The target was an Xre family DNA-binding protein from Bacilli, or possibly a single domain of it. The site under the binder, an antibody Fv, was a highly charged helical surface bordered by strands and loops. Every structure and every verdict on binding here came from prediction, and none was measured.

Target sequence: MYTERKLVVHIHELLEKEGWSLSKLALEADIDKSKLSRLASGQREYLYIDYLVRIAETLDIDDLNEIVSLERVEDKSKK

Starting antibody: VH: QVQLVQSGAEVKKPGASVKVSCKAFGYTFTNYLIHWVRQAPGQGLEWVGWIYPRRGDTNYAQKFQGRVTMTRDTSISTAYMELSRLRSDDTAVYYCARRDYYYPGWYIWGQGTMVTVSS VL: DIQMTQSPSSVSASVGDRVTIACRASESVDDSLNWYQQRPGKAPQLLIYAADNLASGVPSRFSGSGSGTDFTLTINSLQPEDFATYYCQQTYGKSRTFGGGTKLEIK

In silico complex, binder last:
């Protein structure tokens, strides 16, 4: 299926803003580091609802768009 | 295509202020930090700070605290960096930059804005 | 802010040479260290991220190594197009600090 919309994950941007490592977020949110890493890089096709909630709680986020968003893709970085 | 387009070159006198703009294209502006980096002629790169467009919060390098103000206008997807009380050693090319989605670091750069401060 | 010390400040080398550039952080930055290449009049381009990962499209003659406080960039079999200035950058914590740069001159 060819789509113009893509789920974009913003975990690395949140880490940069907070000044945290991926390992620190994994520890604080009680999420397996390897699974968090694959989610953050967009390498997984699954979103675990509880991971999103744990990240939101850990970083004090109320707007899901800060964590993930659905965007039209005009720049396909993996062409 | 993701692109950052900056305002044109500026010439200023010492003591003045300059405001450089950075307009974002091809992505959701509120989802990425905008970093500002400068490079004086013949010198290395120097990080100035970042702004988070969604909330407007900022983080400045200690050297620039009190002289730099970063703002944004989300309605036109534009970030601004204003530097006040300019000195001749503020002469530099000023870049805005956004993290690449797949590769950490500042991969997507604006074209740069030359700011010249001369007496 | 974390200070980054880069050495040498310049190096002159011949095509085909192996060149090594060092970068030292004032405190541990784990593997949060990038390397950039900047050609005259151009914005910097990412070469290496997270200490040792080659960015897309970067030739395999470039490699990075190190962790903590000591990092190196290596260019094997130097080519004429490698004439540029190279910067390390730490991305640990909230600040971003560049090294002073290394100018590579090709004879």
């Amino acid at each position: 299926m060819y789509t113009e919309r893509k789920l974009v994950v913003h975990i690395h941007e949140l880490l940069e803003k907070e000044g945290w490592s991926l390992s620190k977020l994994a520890l604080e949110a009680d999420i397996d580091k390897s699974k968090l890493s694959r989610l953050a890089s967009g390498q997984r096709e699954y979103l675990y609802i509880d991971y999103l909630v744990r990240i939101a709680e850990t970083l004090d986020i109320d707007d899901l768009n800060e964590i993930v968003s659905l965007e039209r893709v005009e720049d396909k970085s993996k062409k | 295509q993701v692109q950052l387009v900056q305002s044109g070159a500026e010439v200023k006198k010492p003591g003045a202020s300059v405001k450089v703009s950075c307009k974002a294209f091809g992505y959701t502006f509120t989802n990425y930090l905008i970093h500002w980096v400068r490079q004086a002629p013949g010198q290395g790169l120097e990080w100035v700070g970042w702004i988070y467009p969604r909330r407007g919060d900022t983080n400045y390098a200690q050297k620039f605290q009190g002289r730099v103000t970063m703002t944004r206008d989300t309605s036109i997807s534009t970030a601004y960096m204003e530097l006040s009380r300019l000195r001749s050693d503020d002469t530099a090319v000023y870049y805005c930059a956004r993290r690449d989605y797949y590769y950490p670091g500042w991969y997507i750069w604006g074209q740069g804005t030359m700011v010249t401060v001369s007496s | 802010d974390i200070q980054m010390t880069q050495s040498p400040s310049s190096v002159s080398a011949s095509v085909g040479d192996r060149v090594t550039i060092a970068c030292r952080a004032s405190e541990s930055v784990d593997d949060s260290l990038n390397w950039y290449q900047q050609r005259p009049g151009k914005a910097p381009q990412l070469l290496i991220y997270a200490a040792d990962n080659l960015a897309s499209g970067v030739p395999s003659r470039f490699s990075g190594s190190g962790s903590g406080t000591d990092f190196t960039l290596t260019i094997n079999s130097l080519q004429p197009e490698d004439f540029a200035t190279y910067y390390c950058q730490q991305t640990y914590g909230k600040s971003r600090t560049f090294g002073g740069g290394t100018k590579l001159e090709i004879k």

Antibody residues carry HC for the heavy chain or LC for the light, and are numbered sequentially along each chain. In the starting model, the antibody gathered around target Glu13, Glu16 and Lys17, with HC Arg99, LC Arg96 and HC Asp57 as their respective salt-bridge partners. Each step was built on and compared with the reference, meaning the best design up to that point.

Step 1 changed HC leucine 33 to arginine and LC arginine 96 to histidine. The leucine had rested against target Glu16 and Lys17, with a backbone hydrogen bond to Glu13, while the arginine had paired with Glu16. Predicted binding was sharply reduced, and both swaps were dropped. The antibody could no longer be placed reliably, so there were no new contacts to read. Histidine is shorter than arginine and mostly neutral, and HC Arg33 would bring positive charge near target Lys17; either could have done the harm.

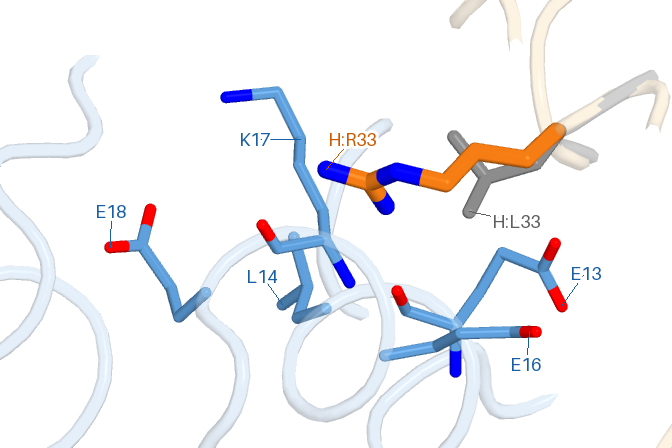
HC leucine 33 to arginine, laid onto the earlier pose near target Glu13, Glu16 and Lys17, with the old side chain gray, the new one orange and target residues blue. These views use one predicted model apiece and draw its polar contacts as dashes; the description keeps to bonds found in a majority of the models.

Step 2 changed HC tyrosine 101 to aspartate in CDR-H3. The tyrosine had lain against target Val8 and Val9 and hydrogen-bonded to the Val9 backbone. The modelled interface improved, and this design became the reference. The aspartate found no lasting partner, but the antibody shifted: HC Tyr52 met target Glu13, and HC Arg54 engaged target His10, while HC Asn31 let go of His10 and Ser69. Removing the large ring may have let the other loops settle more favorably, so a residue with several contacts was not necessarily worth keeping.

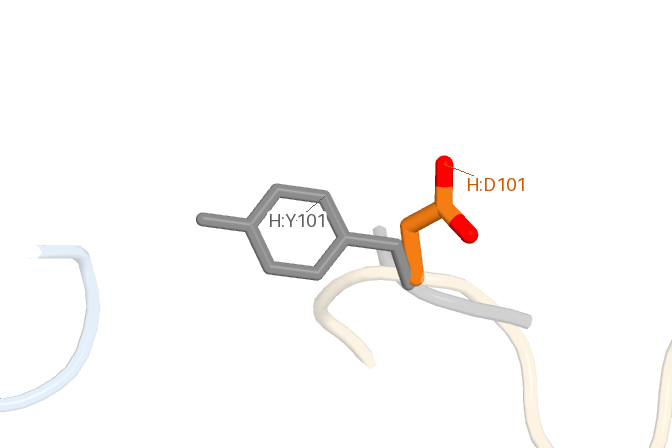
HC tyrosine 101 to aspartate, with the old binder laid onto the new pose and no target residue near enough to draw.

Step 3 turned LC threonine 91 to tyrosine, at a CDR-L3 position that had only grazed target Gly19. Predicted affinity was lower, so the threonine stayed. The tyrosine made no more contact than before, while HC Arg99 lost a salt bridge to target Glu16 and HC Arg55 lost its packing against target Glu66. The bulky ring perhaps disturbed neighboring loops without offering anything in return.

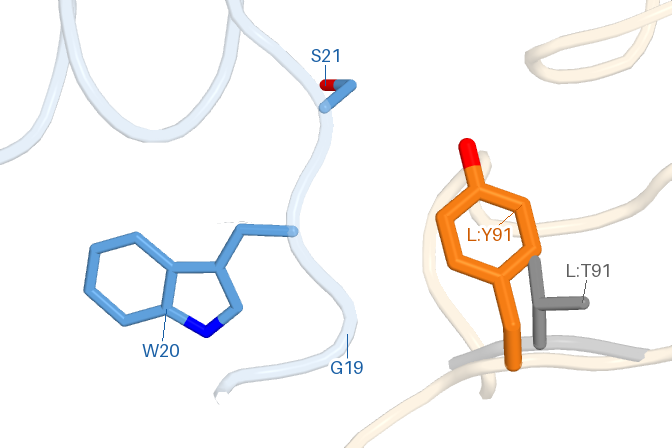
LC threonine 91 to tyrosine, beside target Gly19, Trp20 and Ser21.

Step 4 combined HC leucine 33 to glycine with HC aspartate 57 to tyrosine. The leucine had covered target Glu13, Glu16 and Lys17, and the aspartate had formed a salt bridge with Lys17. The modelled interface deteriorated badly, and the reference stood. In a shifted pose, the glycine scarcely reached Glu13, and the tyrosine leaned on Lys17 without balancing its charge. Lost central packing and the lost ion pair were both plausible causes.

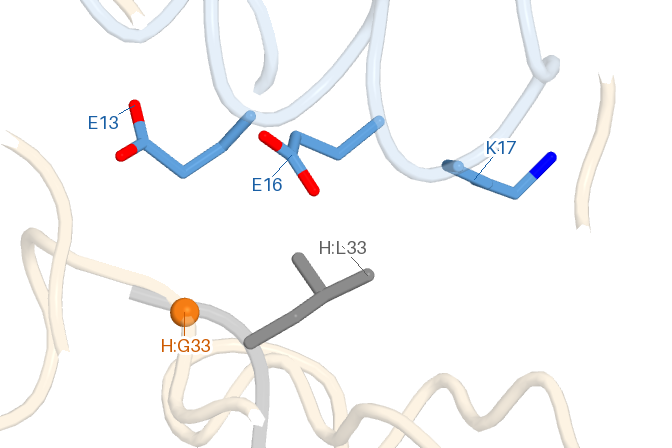
HC leucine 33 to glycine, facing target Glu13, Glu16 and Lys17.

Step 5 paired HC tyrosine 32 to leucine with LC threonine 91 to glutamine. The old residues had brushed target Glu13 and Gly19, respectively. Predicted binding was essentially unchanged, and neither swap was kept. Both replacements made the same faint contacts, and HC His35 gained packing against target Glu16. These marginal positions apparently had room for flexible, uncharged side chains of moderate size.

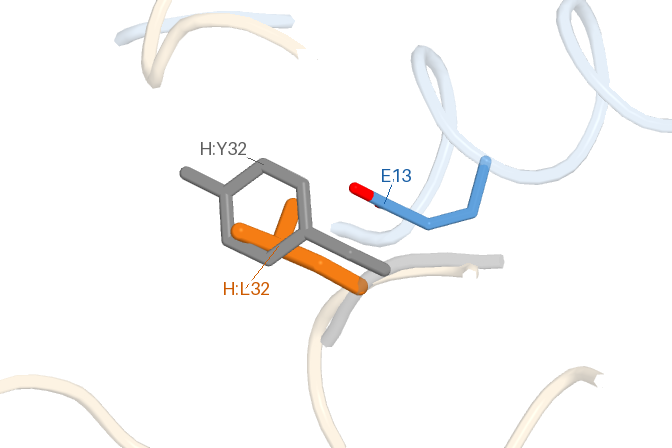
HC tyrosine 32 to leucine, next to target Glu13.

In step 6, the swaps were LC threonine 91 to valine and LC lysine 94 to arginine. The threonine had skimmed target Gly19, and the lysine had held a salt bridge with target Glu18. Predicted affinity was much lower, and the pair was discarded. Valine still skimmed Gly19, but arginine lost the bridge and only brushed target Lys17. Keeping a charge had not preserved its pairing, which may explain the decline, although the valine could also have contributed.

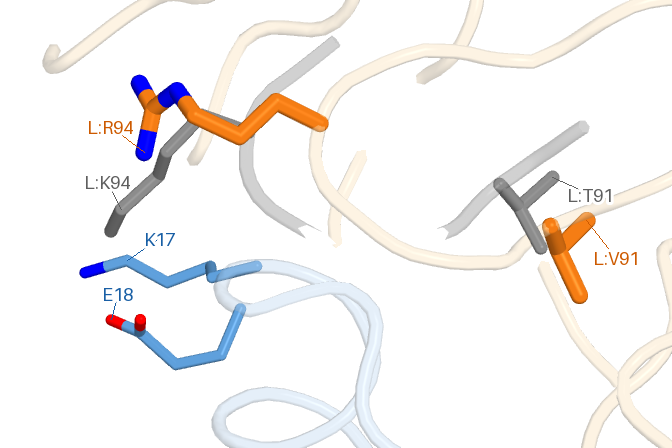
LC lysine 94 to arginine and LC threonine 91 to valine, with target Lys17 and Glu18.

Step 7 changed HC asparagine 31 to threonine in CDR-H1. Since the shift in step 2, the asparagine had made only glancing contact with target Val8, His10, Glu13 and Glu71. The modelled interface held about level, leaving the reference in place. Threonine lightly touched Val8 and Glu13, and HC Arg54 gained a hydrogen bond to target Asn65. One small polar residue seemed able to stand in for another here.

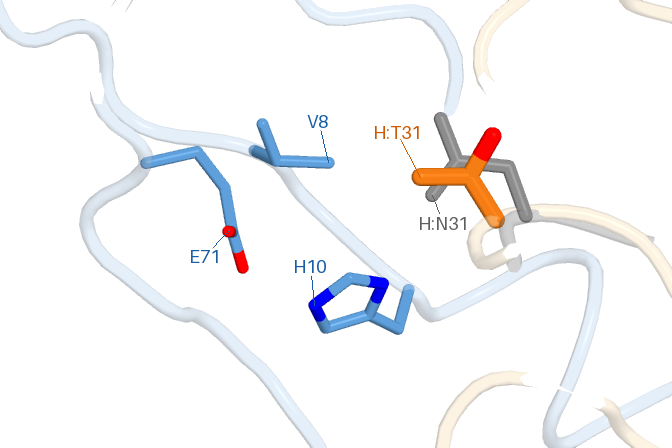
HC asparagine 31 to threonine, near target Val8, His10 and Glu71.

Step 8 changed HC leucine 33 to phenylalanine and HC arginine 55 to phenylalanine. The leucine had sat over target Glu13, Glu16 and Lys17; the arginine, in CDR-H2, had bridged to target Asp63 and rested on Glu66. Predicted affinity was higher, and both swaps passed into the new reference. HC Phe33 covered the same residues as leucine, whereas HC Phe55 hardly reached target Lys17 and Glu66. HC His35 now packed against target Glu16, and HC Tyr102 engaged target His12 and Ser41, though HC Arg99 left Glu16 and HC Tyr52 left Lys17. Glutamate and lysine have hydrocarbon stems beneath their charged tips, which a broad ring might cover well, but this step alone could not assign the credit.

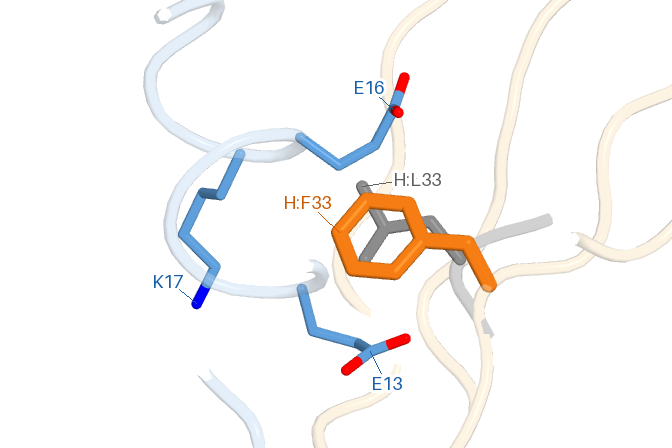
HC leucine 33 to phenylalanine, facing target Glu13, Glu16 and Lys17.

Step 9 altered two neighbors, HC tyrosine 32 to glutamate and HC phenylalanine 33 to tyrosine. The first had grazed target Glu13, and the second had covered Glu13, Glu16 and Lys17. Predicted binding was greatly reduced, so neither was retained. HC Tyr33 kept that packing, but HC Glu32 put a negative charge beside target Glu13. The salt bridge from HC Asp57 to target Lys17 disappeared, as did contacts from HC His35 and HC Tyr102. Repulsion was a likely cause, though the added hydroxyl could not be ruled out.

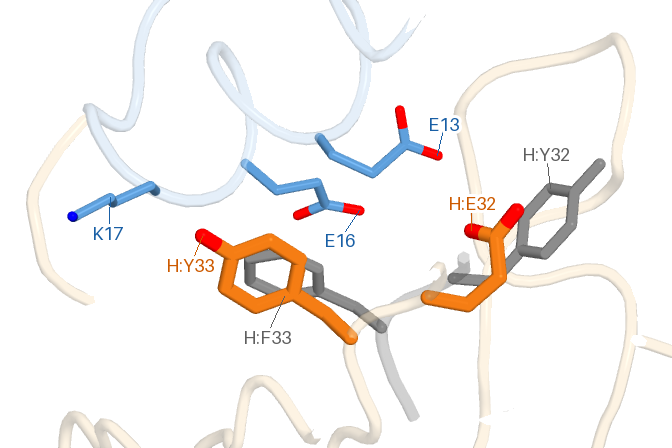
HC phenylalanine 33 to tyrosine and HC tyrosine 32 to glutamate, with target Glu13, Glu16 and Lys17.

Step 10 joined HC arginine 99 to glutamine with LC glycine 93 to proline. The arginine had lain against target His12 and paired with Glu13; the glycine had shared a backbone-to-backbone hydrogen bond with target Gly19. Predicted affinity was far lower, and the reference was kept. No trustworthy pose emerged. Glutamine cannot form a salt bridge, and proline restricts the backbone and lacks an amide hydrogen, so either swap might have been responsible.

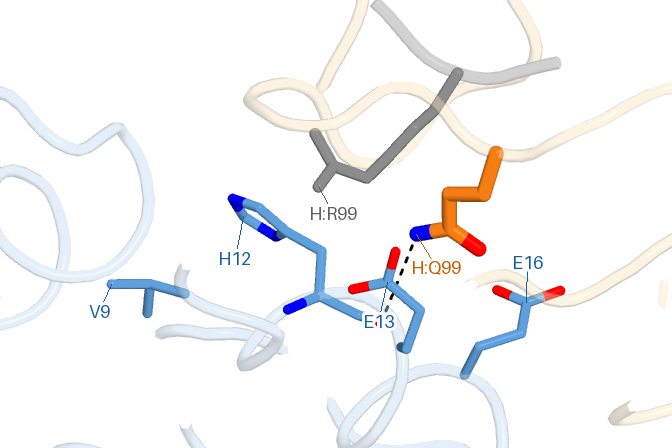
HC arginine 99 to glutamine, among target Val9, His12, Glu13 and Glu16.

Step 11 changed HC threonine 28 to arginine and HC aspartate 57 to valine. The threonine had just reached target Glu71, while the aspartate had paired with target Lys17. The modelled interface deteriorated severely, and both swaps were set aside. Arginine packed against Glu71, but valine had no consistent contact. As in step 4, removing HC Asp57 accompanied a large decline, suggesting that its salt bridge mattered, although neither step tested it alone.

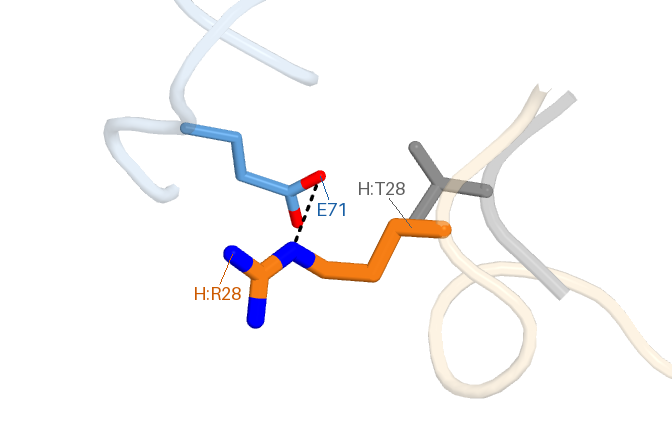
HC threonine 28 to arginine, beside target Glu71.

Step 12 turned LC aspartate 31 to tryptophan in CDR-L1. The aspartate had made a hydrogen bond to target Ser23 and a salt bridge to Lys33. The swap strongly reduced predicted binding and was rejected. The resulting pose was too uncertain to interpret. A large, neutral ring was probably a poor substitute for a compact carboxylate serving both a hydroxyl and a positive charge.

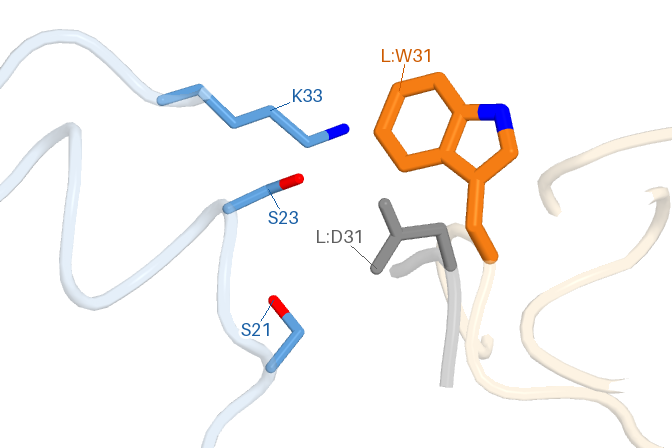
LC aspartate 31 to tryptophan, with target Ser21, Ser23 and Lys33.

Step 13 changed LC serine 32 to valine, where the serine had lightly touched target Trp20 and Ser21. Predicted affinity came out much lower, and serine remained. Valine made no stable contact, and distant interactions changed, including loss of the hydrogen bonds from HC Asn31 to target Glu71 and from HC Arg54 to the target Asn65 backbone. The local contacts did not explain so large an effect.

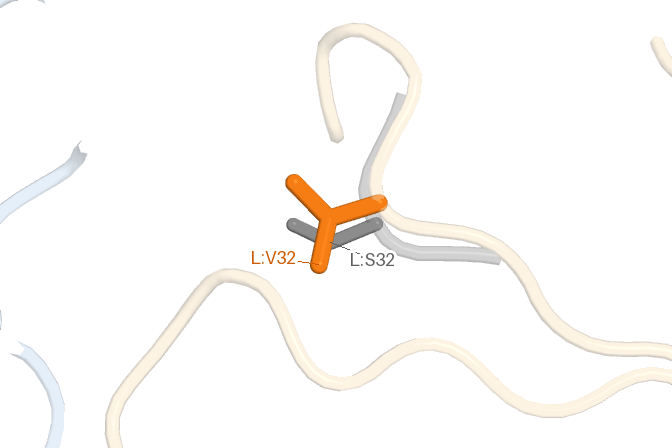
LC serine 32 to valine, with the old binder laid onto the new pose and no target residue within drawing range.

Step 14 took HC tyrosine 52 to leucine in CDR-H2, where the ring had pressed against target Glu13. Predicted binding was heavily reduced, so the tyrosine stayed. The model gave no dependable placement for the variant. The position may have needed a flat aromatic surface or the hydroxyl, neither of which leucine offers.

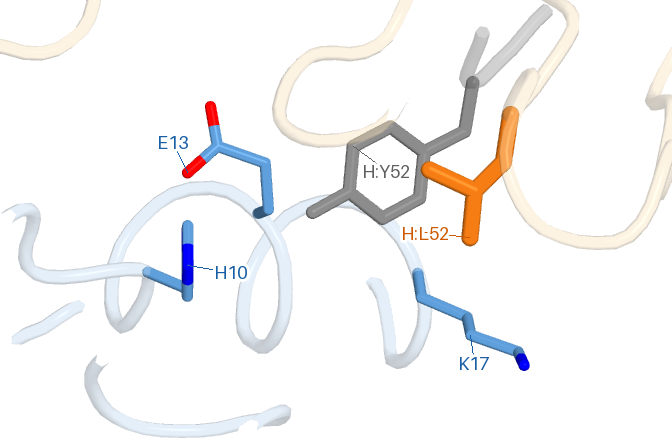
HC tyrosine 52 to leucine, near target His10, Glu13 and Lys17.

Step 15 changed HC tyrosine 32 to tryptophan. The tyrosine had made only slight contact with target Glu13. The modelled interface deteriorated markedly, and the reference held. Tryptophan packed against target Val8 and hydrogen-bonded to Glu71, but HC His35, HC Tyr52 and HC Tyr102 lost contacts with target Glu16, Glu13 and His12, respectively. The larger ring seemed to gain a hold on the strands at the expense of the central helix.

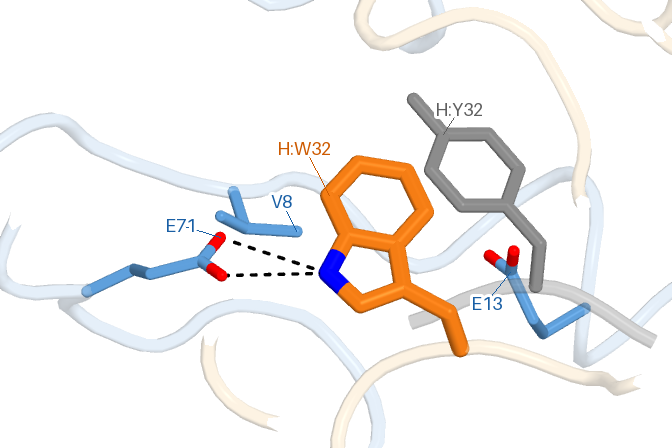
HC tyrosine 32 to tryptophan, with target Val8, Glu13 and Glu71.

Step 16 returned HC phenylalanine 55 to arginine. The ring had only skirted target Lys17 and Glu66. Predicted affinity was about the same, and the reference kept phenylalanine. Arginine formed a salt bridge with Glu66 but sat near the positive Lys17, so attraction and repulsion may have cancelled. By undoing half of step 8 at no evident cost, this swap pointed to HC Phe33 as the source of that gain.

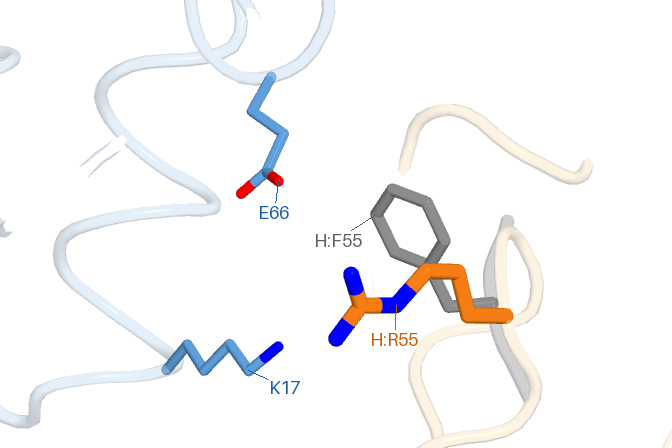
HC phenylalanine 55 to arginine, near target Lys17 and Glu66.

Step 17 changed HC proline 104 to alanine in CDR-H3, where proline had rested on target His12. Predicted binding was effectively unchanged, and the swap was not adopted. Alanine only brushed His12, and HC Tyr103 lost its hydrogen bond to target Gln43, while LC Tyr92 gained packing on target Lys24. These changes were presumably minor or offset one another.

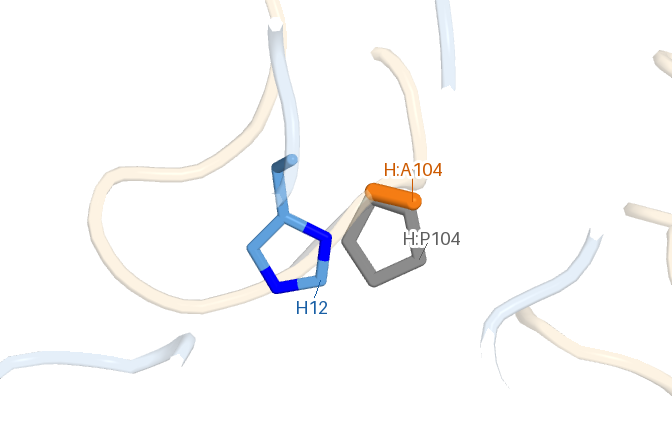
HC proline 104 to alanine, beside target His12.

Step 18 combined HC asparagine 31 to lysine with LC glycine 93 to asparagine. In the reference, HC Asn31 had hydrogen-bonded to target Glu71, and LC Gly93 to the backbone of target Gly19. Predicted affinity was substantially lower, and both swaps were dropped. Neither bond survived: lysine lay against target Val8, and the new asparagine merely grazed Gly19. LC Asp30 also lost its packing on target Ser21. Together with step 10, this hinted that the LC loop needed glycine's backbone freedom, but a second swap clouded both tests.

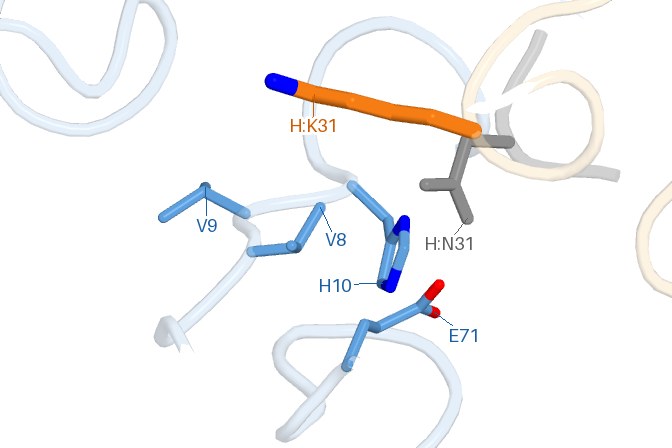
HC asparagine 31 to lysine, with target Val8, Val9, His10 and Glu71.

The best design overall was the one from step 8, carrying HC leucine 33 to phenylalanine, HC arginine 55 to phenylalanine and HC tyrosine 101 to aspartate. Its predicted binding was greatly improved over the start, and its interface was modelled with confidence.

Final antibody: VH: QVQLVQSGAEVKKPGASVKVSCKAFGYTFTNYFIHWVRQAPGQGLEWVGWIYPRFGDTNYAQKFQGRVTMTRDTSISTAYMELSRLRSDDTAVYYCARRDDYYPGWYIWGQGTMVTVSS VL: DIQMTQSPSSVSASVGDRVTIACRASESVDDSLNWYQQRPGKAPQLLIYAADNLASGVPSRFSGSGSGTDFTLTINSLQPEDFATYYCQQTYGKSRTFGGGTKLEIK

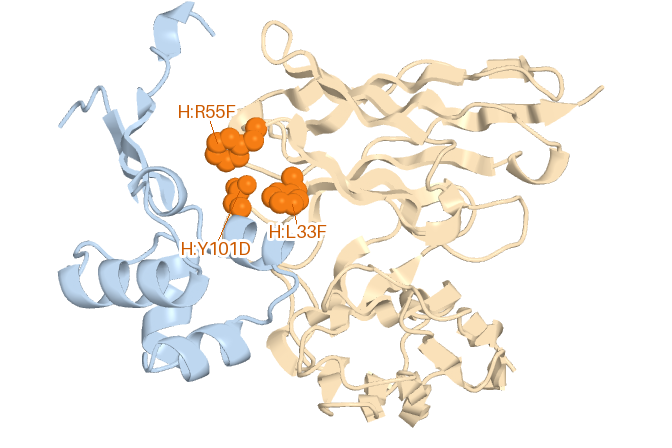
The whole final complex, with the target pale blue, the binder pale orange and the side chains that differ from the start as orange spheres.

Against this target, the predictions favored aromatic packing on the helix bearing Glu13, Glu16 and Lys17, supplied by HC Phe33 and HC Tyr52 alongside the untested HC Trp50 and HC His35. Around those rings they favored matching charges: HC Arg99 for target Glu13, LC Arg96 for Glu16 and HC Asp57 for Lys17, though each was changed only in paired swaps. Nearby, they preferred a small acid at LC 31 for target Ser23 and Lys33, serine over valine at LC 32 and, less certainly, glycine at LC 93 and lysine at LC 94. Aspartate did better than tyrosine at HC 101, while HC 55 and HC 104 tolerated the alternatives tried. The predictions argued against extra bulk at HC 32 or LC 91, an acid next to target Glu13, and trading contacts on the central helix for new ones at the rim.